# Design review: a minibinder for a Bacteroidota nuclear pore complex subunit

The target is a nuclear pore complex subunit from Bacteroidota, possibly a single domain of it.

Target sequence: MAEVIKIIGTEEVPTILLDAEDGIFEIVGRSFPENVERLYMPILEWLKEYITQPNPYTEFKFQLEYFNSSSARKIIEILFLLEKLDGTENEVKVIWCYGKDDEMIMAKGKEFMNLVKIPFELRAVD

Starting binder sequence: QNYNSFEDFTDDDLARLGAYFLPDEEFGGDKDYSEFDEEELRELREYFRENYSLEELADFLEKFQ

In silico complex, binder last:
Amino acid sequence: MAEVIKIIGTEEVPTILLDAEDGIFEIVGRSFPENVERLYMPILEWLKEYITQPNPYTEFKFQLEYFNSSSARKIIEILFLLEKLDGTENEVKVIWCYGKDDEMIMAKGKEFMNLVKIPFELRAVD
Amino acid sequence: QNYNSFEDFTDDDLARLGAYFLPDEEFGGDKDYSEFDEEELRELREYFRENYSLEELADFLEKFQ
Repeated sequence: MAEVIKIIGTEEVPTILLDAEDGIFEIVGRSFPENVERLYMPILEWLKEYITQPNPYTEFKFQLEYFNSSSARKIIEILFLLEKLDGTENEVKVIWCYGKDDEMIMAKGKEFMNLVKIPFELRAVD
Repeated sequence: QNYNSFEDFTDDDLARLGAYFLPDEEFGGDKDYSEFDEEELRELREYFRENYSLEELADFLEKFQ
């Protein structure tokens, strides 16, 4: 059983909440960390453990107002892991939130949506 | 999936490789890699052949399959 991850965000690091028992899977804020591997390696390892015994339904939310290329690569790795989760006994859905006027974040969400074959919702927020 | 040559990468493989390894490269203008046509995919495959090892790309794809 994967332990809860709770990272409190800064200007450069997103808030990350991964809690299988409560069904919370969120990455929120801004992502351009000084050491991308140090931030995301535990997240990826958490997900690798989680997908061996996942919840029946997993709703994974991204709400990012900015992220750099190194973070984008990690987001893609997360999405590919989530794709492994989708199957006969388990469902997964990605929610990609973007500011109503943020065409760049929306466009990135569309790019990511087209790369995976799991339910993926683009959601405008105020 | 076994990757013995760059020709073994499917259209989906190439799109995923492009998005991961070349997020800042300009191939096909403003198109997503998943929207590339045959000519664009051929150019992308050649770019990977010239600039990356087959093993490196295959390891990435197999890690997430």

All structures and binding outcomes described here are computed, not measured.

## Round 1: R16E, Y20F, E35D

With R16E, Y20F and E35D, the binder is predicted to bind far worse than the starting design, and it has no reliable pose. In the starting binder's first helix, Arg16 lies against target Phe80, forms a salt bridge with Glu83 and hydrogen-bonds to the Leu115 backbone. Binder Tyr20 rests on target Arg73, Ile76 and Glu77, with hydrogen bonds to Glu77 and, through backbone, to Arg73.

Glutamate at 16 would face a like charge, and phenylalanine at 20 lacks the hydroxyl, so either could be costly. The binder's loop residue Glu35 only grazes target Asn114.

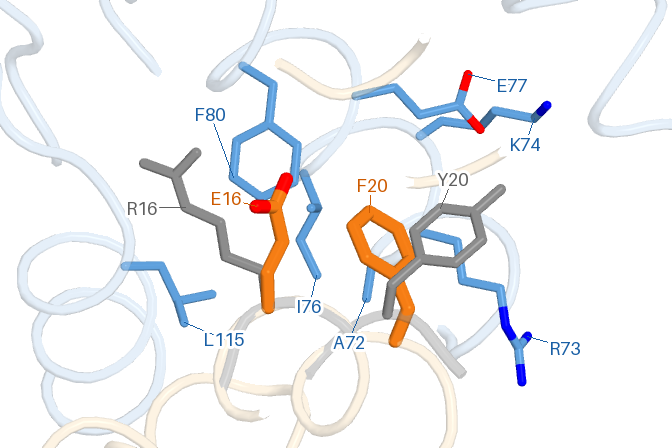
Y20F and R16E laid onto the earlier pose near target Arg73, Glu77 and Phe80, with old side chains gray, new ones orange and target residues blue. In every panel, a dashed line is a polar contact in that particular model; the text goes by what most predictions agree on, which may be fewer bonds.

## Round 2: D32N, K63Q, F64Q

The prediction for D32N, K63Q and F64Q is worse binding, with an uncertain pose. Phe64, in the binder's third helix, covers target Glu77, Phe80 and Leu81, a largely nonpolar patch that glutamine probably suits less well. Also at stake are the backbone hydrogen bond from binder Lys63 to target Lys84, and the hydrogen bond from binder loop residue Asp32 to target Asn114.

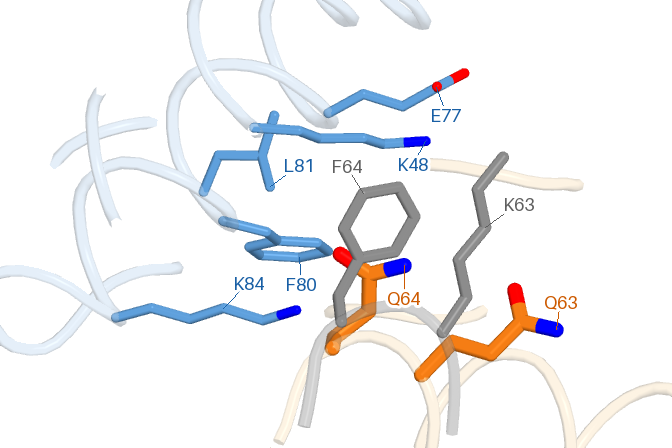
F64Q and K63Q beside target Glu77, Phe80, Leu81 and Lys84.

## Round 3: D12N, Y20S, P23N

Combining D12N, Y20S and P23N gives far worse predicted binding and no dependable placement. Asparagine removes the charge that Asp12, in the binder's first helix, uses to pair with target Lys117. Serine is too small to cover the surface under binder Tyr20, and loop residue Pro23 had been resting on target Arg73. The effects cannot be separated.

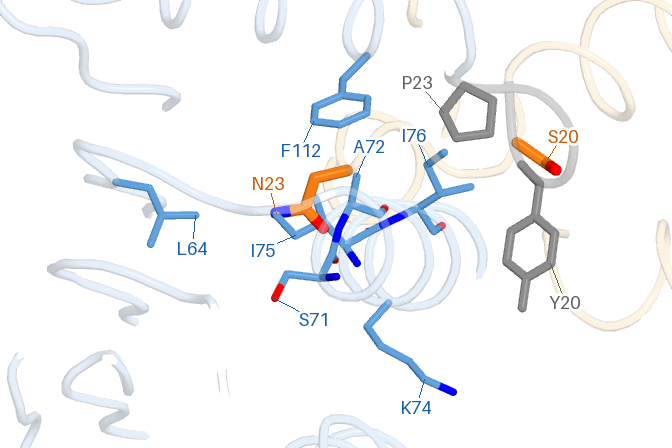
Y20S and P23N laid onto the earlier pose, with target Ala72, Lys74 and Ile76.

## Round 4: Y20F, D32E, F64M

The variant carrying Y20F, D32E and F64M is expected to bind far worse, and the model cannot place it with confidence. The changes look conservative, but the binder loses its hydroxyl at 20 and its flat ring at 64, both beside target Glu77. A longer acid at binder position 32 might also worsen the like-charge encounter with target Glu111.

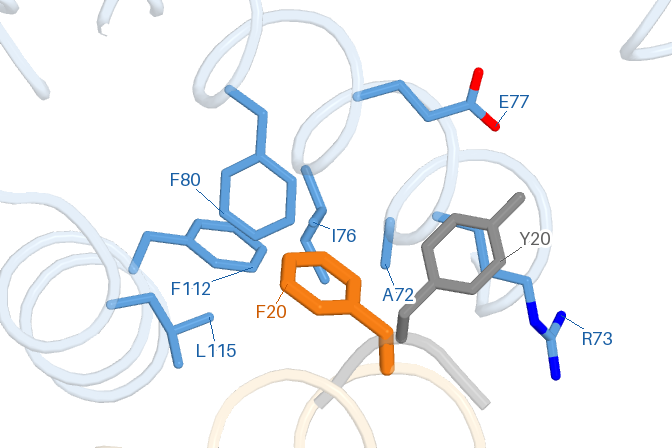
Y20F laid onto the earlier pose, near target Arg73, Ile76 and Glu77.

## Round 5: Y20R, F21L, K63Q

Y20R, F21L and K63Q together are predicted to bind far worse, without a trustworthy pose. Arginine at binder position 20 could in principle pair with target Glu77, but it gives up the ring and brings positive charge toward target Arg73. Neighbouring Phe21 only brushes Arg73, and binder Lys63 bonds through backbone, so position 20 is the likeliest cause.

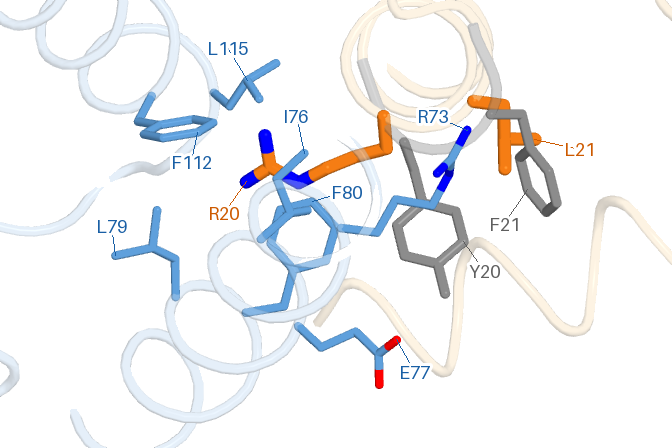
Y20R and F21L laid onto the earlier pose, by target Arg73, Ile76 and Glu77.

## Round 6: R16Y, Y20F, K63L

Predicted binding is far worse with R16Y, Y20F and K63L, and the pose is unresolved. All three make the binder less polar. Tyrosine at 16 might lie against target Phe80, but it cannot form arginine's salt bridge with Glu83, and the hydroxyl at binder position 20 is missing again.

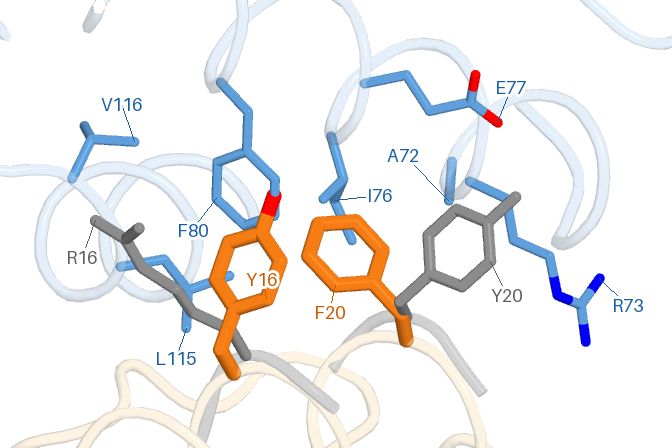
Y20F and R16Y laid onto the earlier pose, with target Glu77, Phe80 and Leu115.

## Round 7: Y20H, D32E, F64L

With Y20H, D32E and F64L, the binder is modelled as binding far worse, in no reliable arrangement. Histidine at 20 is aromatic and can hydrogen-bond, but may be too short to reach target Glu77 as tyrosine does. Leucine at binder position 64 is nonpolar but offers target Phe80 no ring, and the longer acid at 32 adds a further unknown.

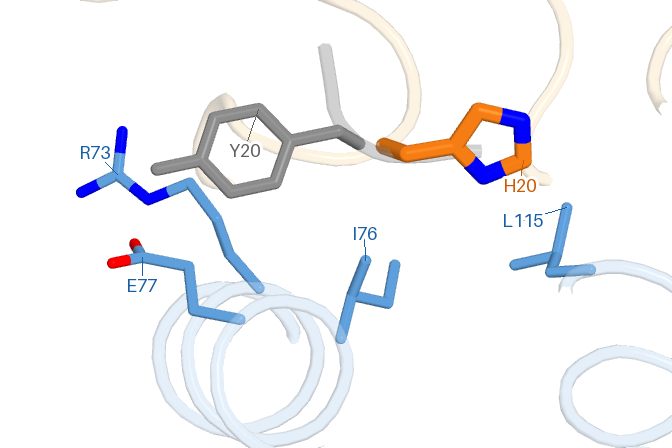
Y20H beside target Arg73, Ile76, Glu77 and Leu115.

## Round 8: D24A, F64Y

The pair D24A and F64Y is predicted to bind better and becomes the best design so far. Binder Tyr64 keeps the ring's contacts with target Glu77, Phe80 and Leu81 and adds a hydrogen bond to Glu77. That plausibly explains the gain, since Ala24 in the loop gives up a hydrogen bond to target Ser69, though neither substitution is tested alone.

Elsewhere, binder Arg16 settles against target Leu115, Asp32 no longer sits charge to charge with target Glu111, and Lys63 loses its backbone bond to target Lys84.

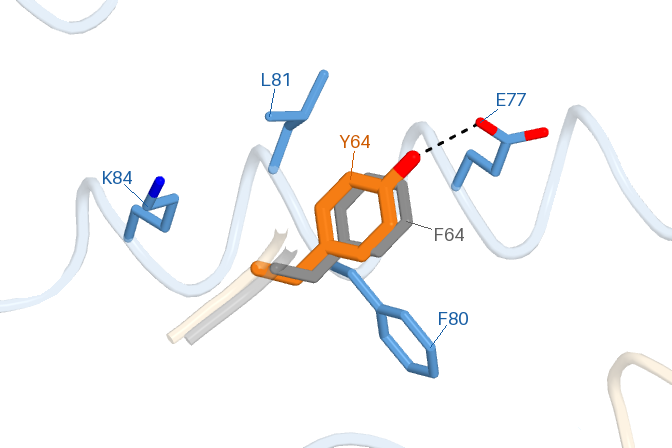
F64Y with target Glu77, Phe80, Leu81 and Lys84.

## Round 9: A15R, R16Y, Y20F

Adding A15R, R16Y and Y20F to the round 8 design leads to far worse predicted binding and an uncertain pose. Ala15, in the binder's first helix, only skims target Leu115. An arginine there would point in a different direction from the one removed at 16, so it probably cannot take over the salt bridge to target Glu83. The hydroxyl at 20 is lost as well.

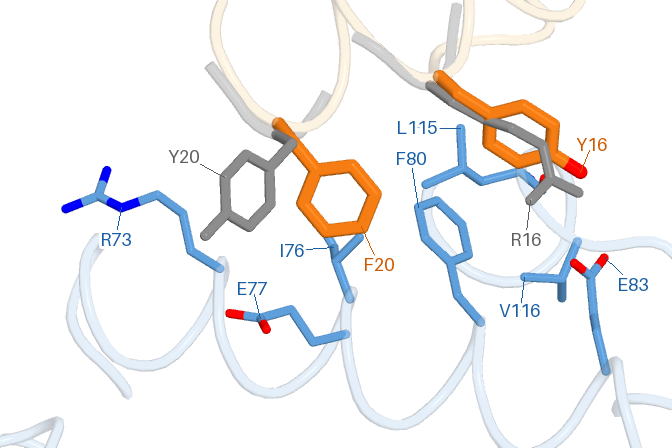
Y20F and R16Y laid onto the earlier pose, near target Glu77, Phe80 and Glu83.

## Round 10: D12G, Y64D

D12G with Y64D is expected to bind far worse, and no convincing pose emerges. Aspartate at binder position 64 strips the ring from target Phe80 and Leu81 and would put an acid beside Glu77. Glycine at 12 removes the salt bridge to target Lys117 and may loosen the binder's first helix.

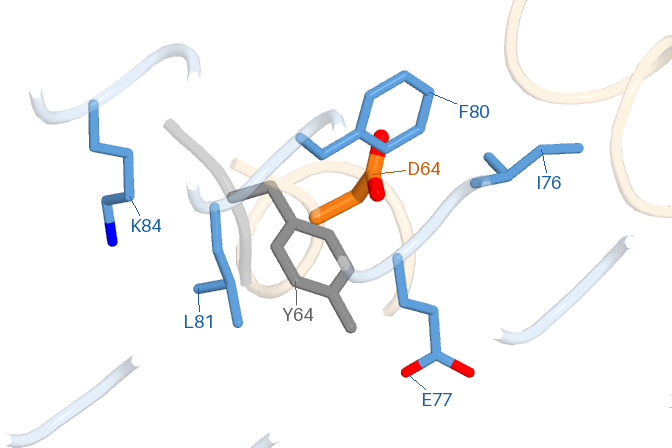
Y64D laid onto the earlier pose, with target Glu77, Phe80 and Leu81.

## Round 11: R16K, D32N, K63R

The substitutions R16K, D32N and K63R are predicted to bind worse than the best design so far. Binder Lys16 preserves arginine's contacts with target Phe80 and Leu115 and its salt bridge to Glu83. Binder Asn32 still touches target Glu111 but loses the hydrogen bond to Asn114, while position 63 stays marginal. That lost bond is the clearest change, but the contacts do not establish it as the cause.

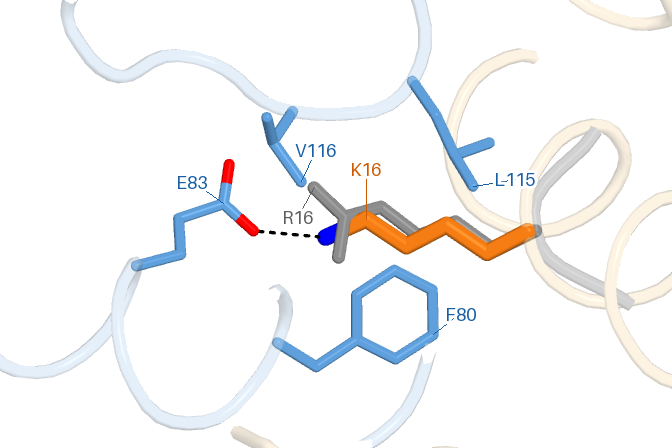
R16K among target Phe80, Glu83, Leu115 and Val116.

## Round 12: R16V, Y20F

Far worse binding is predicted for R16V and Y20F, with no dependable pose. Valine at binder position 16 is short, uncharged and poorly suited to a helix, and cannot pair with target Glu83. Phenylalanine at 20 again lacks the hydroxyl for target Glu77. Y20F always comes with other substitutions, so its own cost remains an inference.

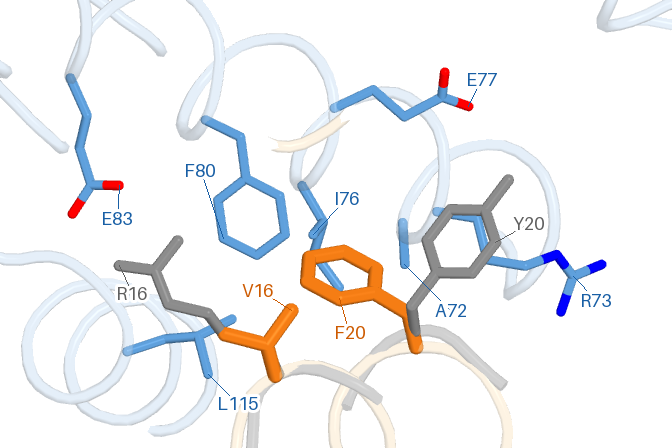
Y20F and R16V laid onto the earlier pose, by target Glu77, Phe80 and Glu83.

## Round 13: D12M, D32P, S34T

With D12M, D32P and S34T, the binder is predicted to bind better, and all three are carried forward. Met12 trades the salt bridge to target Lys117 for slight contact with Asn114 and Leu115. In the binder's loop, Pro32 stays against target Glu111 without bonding to Asn114, and Thr34 reaches Leu115 as well as Asn114. Binder Arg16 loses its packing against Leu115.

Neither of the lost polar bonds is therefore essential. Shedding acids near this part of the target, or stiffening the loop, may compensate for them.

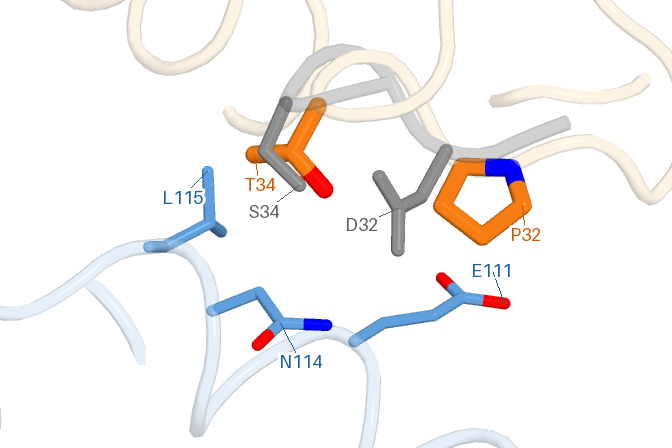
D32P and S34T near target Glu111, Asn114 and Leu115.

## Round 14: G28R, G29P, Y47K

G28R, G29P and Y47K yield far better predicted binding, making this the best design so far. The two loop glycines had no lasting target contact. Now binder Arg28 lies against target Glu111 and forms a salt bridge with it, despite the like charge of nearby target Lys108. Binder Pro29 rests on Glu111 and Leu115, with a backbone hydrogen bond to Asn114.

Position 47, in the binder's second helix, stays clear of the target, so the gain probably comes from the loop, which may also be more rigid. Binder Met12 now meets target Lys117, Pro32 shifts from Glu111 to Asn114, and Thr34 comes away from Asn114.

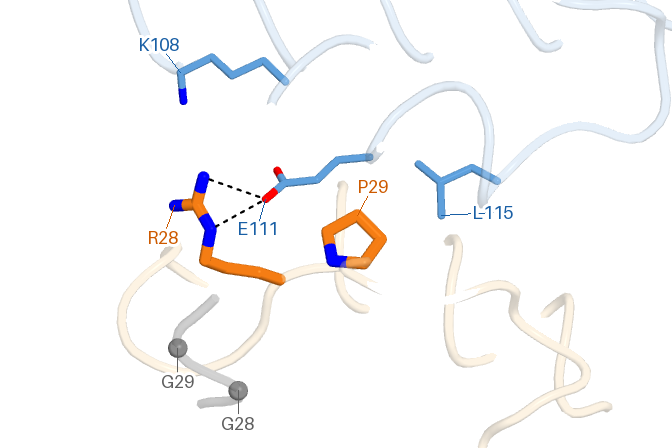
G29P and G28R with target Lys108, Glu111 and Leu115, the old binder laid onto the new pose.

## Round 15: A15S, Y33F, Y64R

The design with A15S, Y33F and Y64R is predicted to bind far worse. Binder Arg64 gains a salt bridge to target Glu77 and still touches Phe80, but loses Leu81. Binder Lys63 also recovers its backbone bond to target Lys84. Position 15 and loop position 33 make only glancing contacts before and after, which suggests that the new polar bonds cannot make up for the ring at 64.

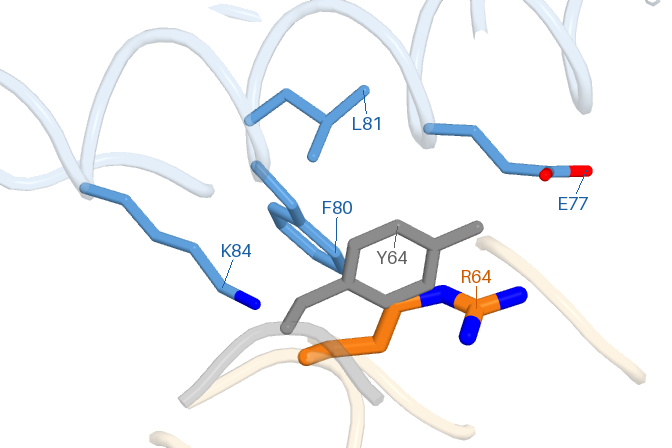
Y64R beside target Glu77, Phe80, Leu81 and Lys84.

## Round 16: A15L, D30I, F48L

Predicted binding is better with A15L, D30I and F48L, and these substitutions are kept. Binder Leu15 lightly touches target Asn114 and Leu115, loop residue Ile30 grazes Glu111 and Asn114, and Leu48 in the second helix has no steady contact. Binder Met12 gains contact with target Leu115, while Pro32 leaves Asn114. Removing an acid near Glu111 may help, but these small shifts do not clearly explain the gain.

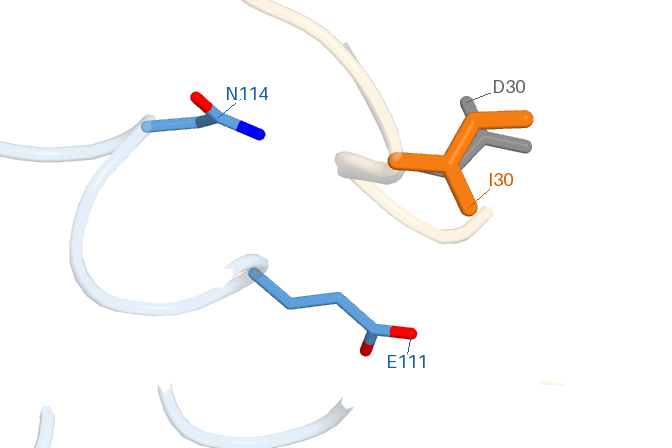
D30I near target Glu111 and Asn114.

## Round 17: Y20E, P29Y, I30Q

Y20E, P29Y and I30Q are together expected to bind far worse, leaving the pose uncertain. Glutamate at binder position 20 removes the ring and would face target Glu77 with a like charge. Tyrosine at 29 gives up the proline that fits against target Glu111 and Leu115, whereas position 30 has little contact to lose.

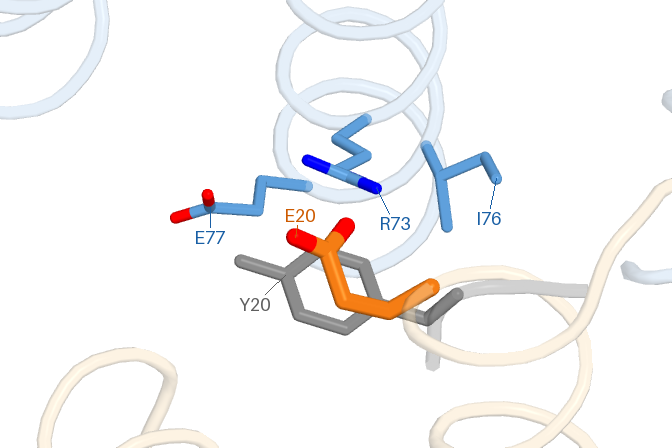
Y20E with target Arg73, Ile76 and Glu77.

## The final design and what the target wants

The best design overall comes from round 16. It carries the substitutions of rounds 8, 13, 14 and 16, has a confidently modelled interface, and is predicted to bind far better than the start.

Final binder sequence: QNYNSFEDFTDMDLLRLGAYFLPAEEFRPIKPYTEFDEEELRELREKLRENYSLEELADFLEKYQ

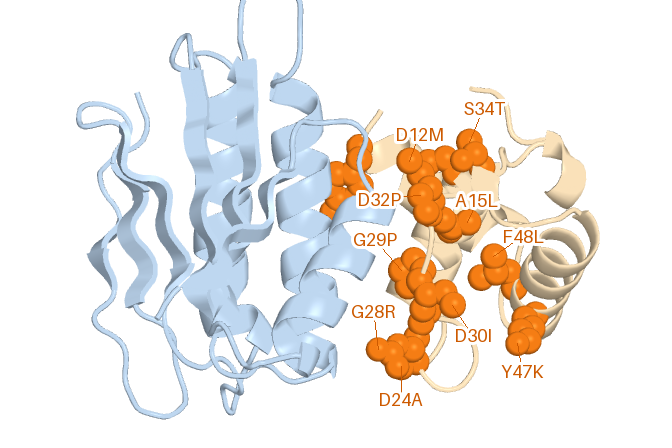
The final complex, with the target pale blue, the binder pale orange and side chains that differ from the start as orange spheres.

The predictions favor tyrosines at binder positions 20 and 64, each laying a ring on the target's helix and hydrogen-bonding to Glu77. Tyr20 covers target Arg73 and Ile76, while Tyr64 covers Phe80 and Leu81, with binder Phe60 also against Phe80. Position 16 suits a long, positive side chain, preferably arginine, that crosses target Phe80 to reach Glu83.

Around target Glu111, Asn114 and Leu115, they favor a binder loop with arginine at 28 for the salt bridge and proline at 29 for close fit. Nonpolar binder residues, Met12 and Ala19, add cover for Leu115.

The predictions argue against replacing Tyr20, losing the aromatic ring at 64, removing the positive charge at 16, or placing acids opposite target Glu77, Glu83 and Glu111. Because every round changes several residues at once, these preferences are inferred from recurring patterns and modelled contacts.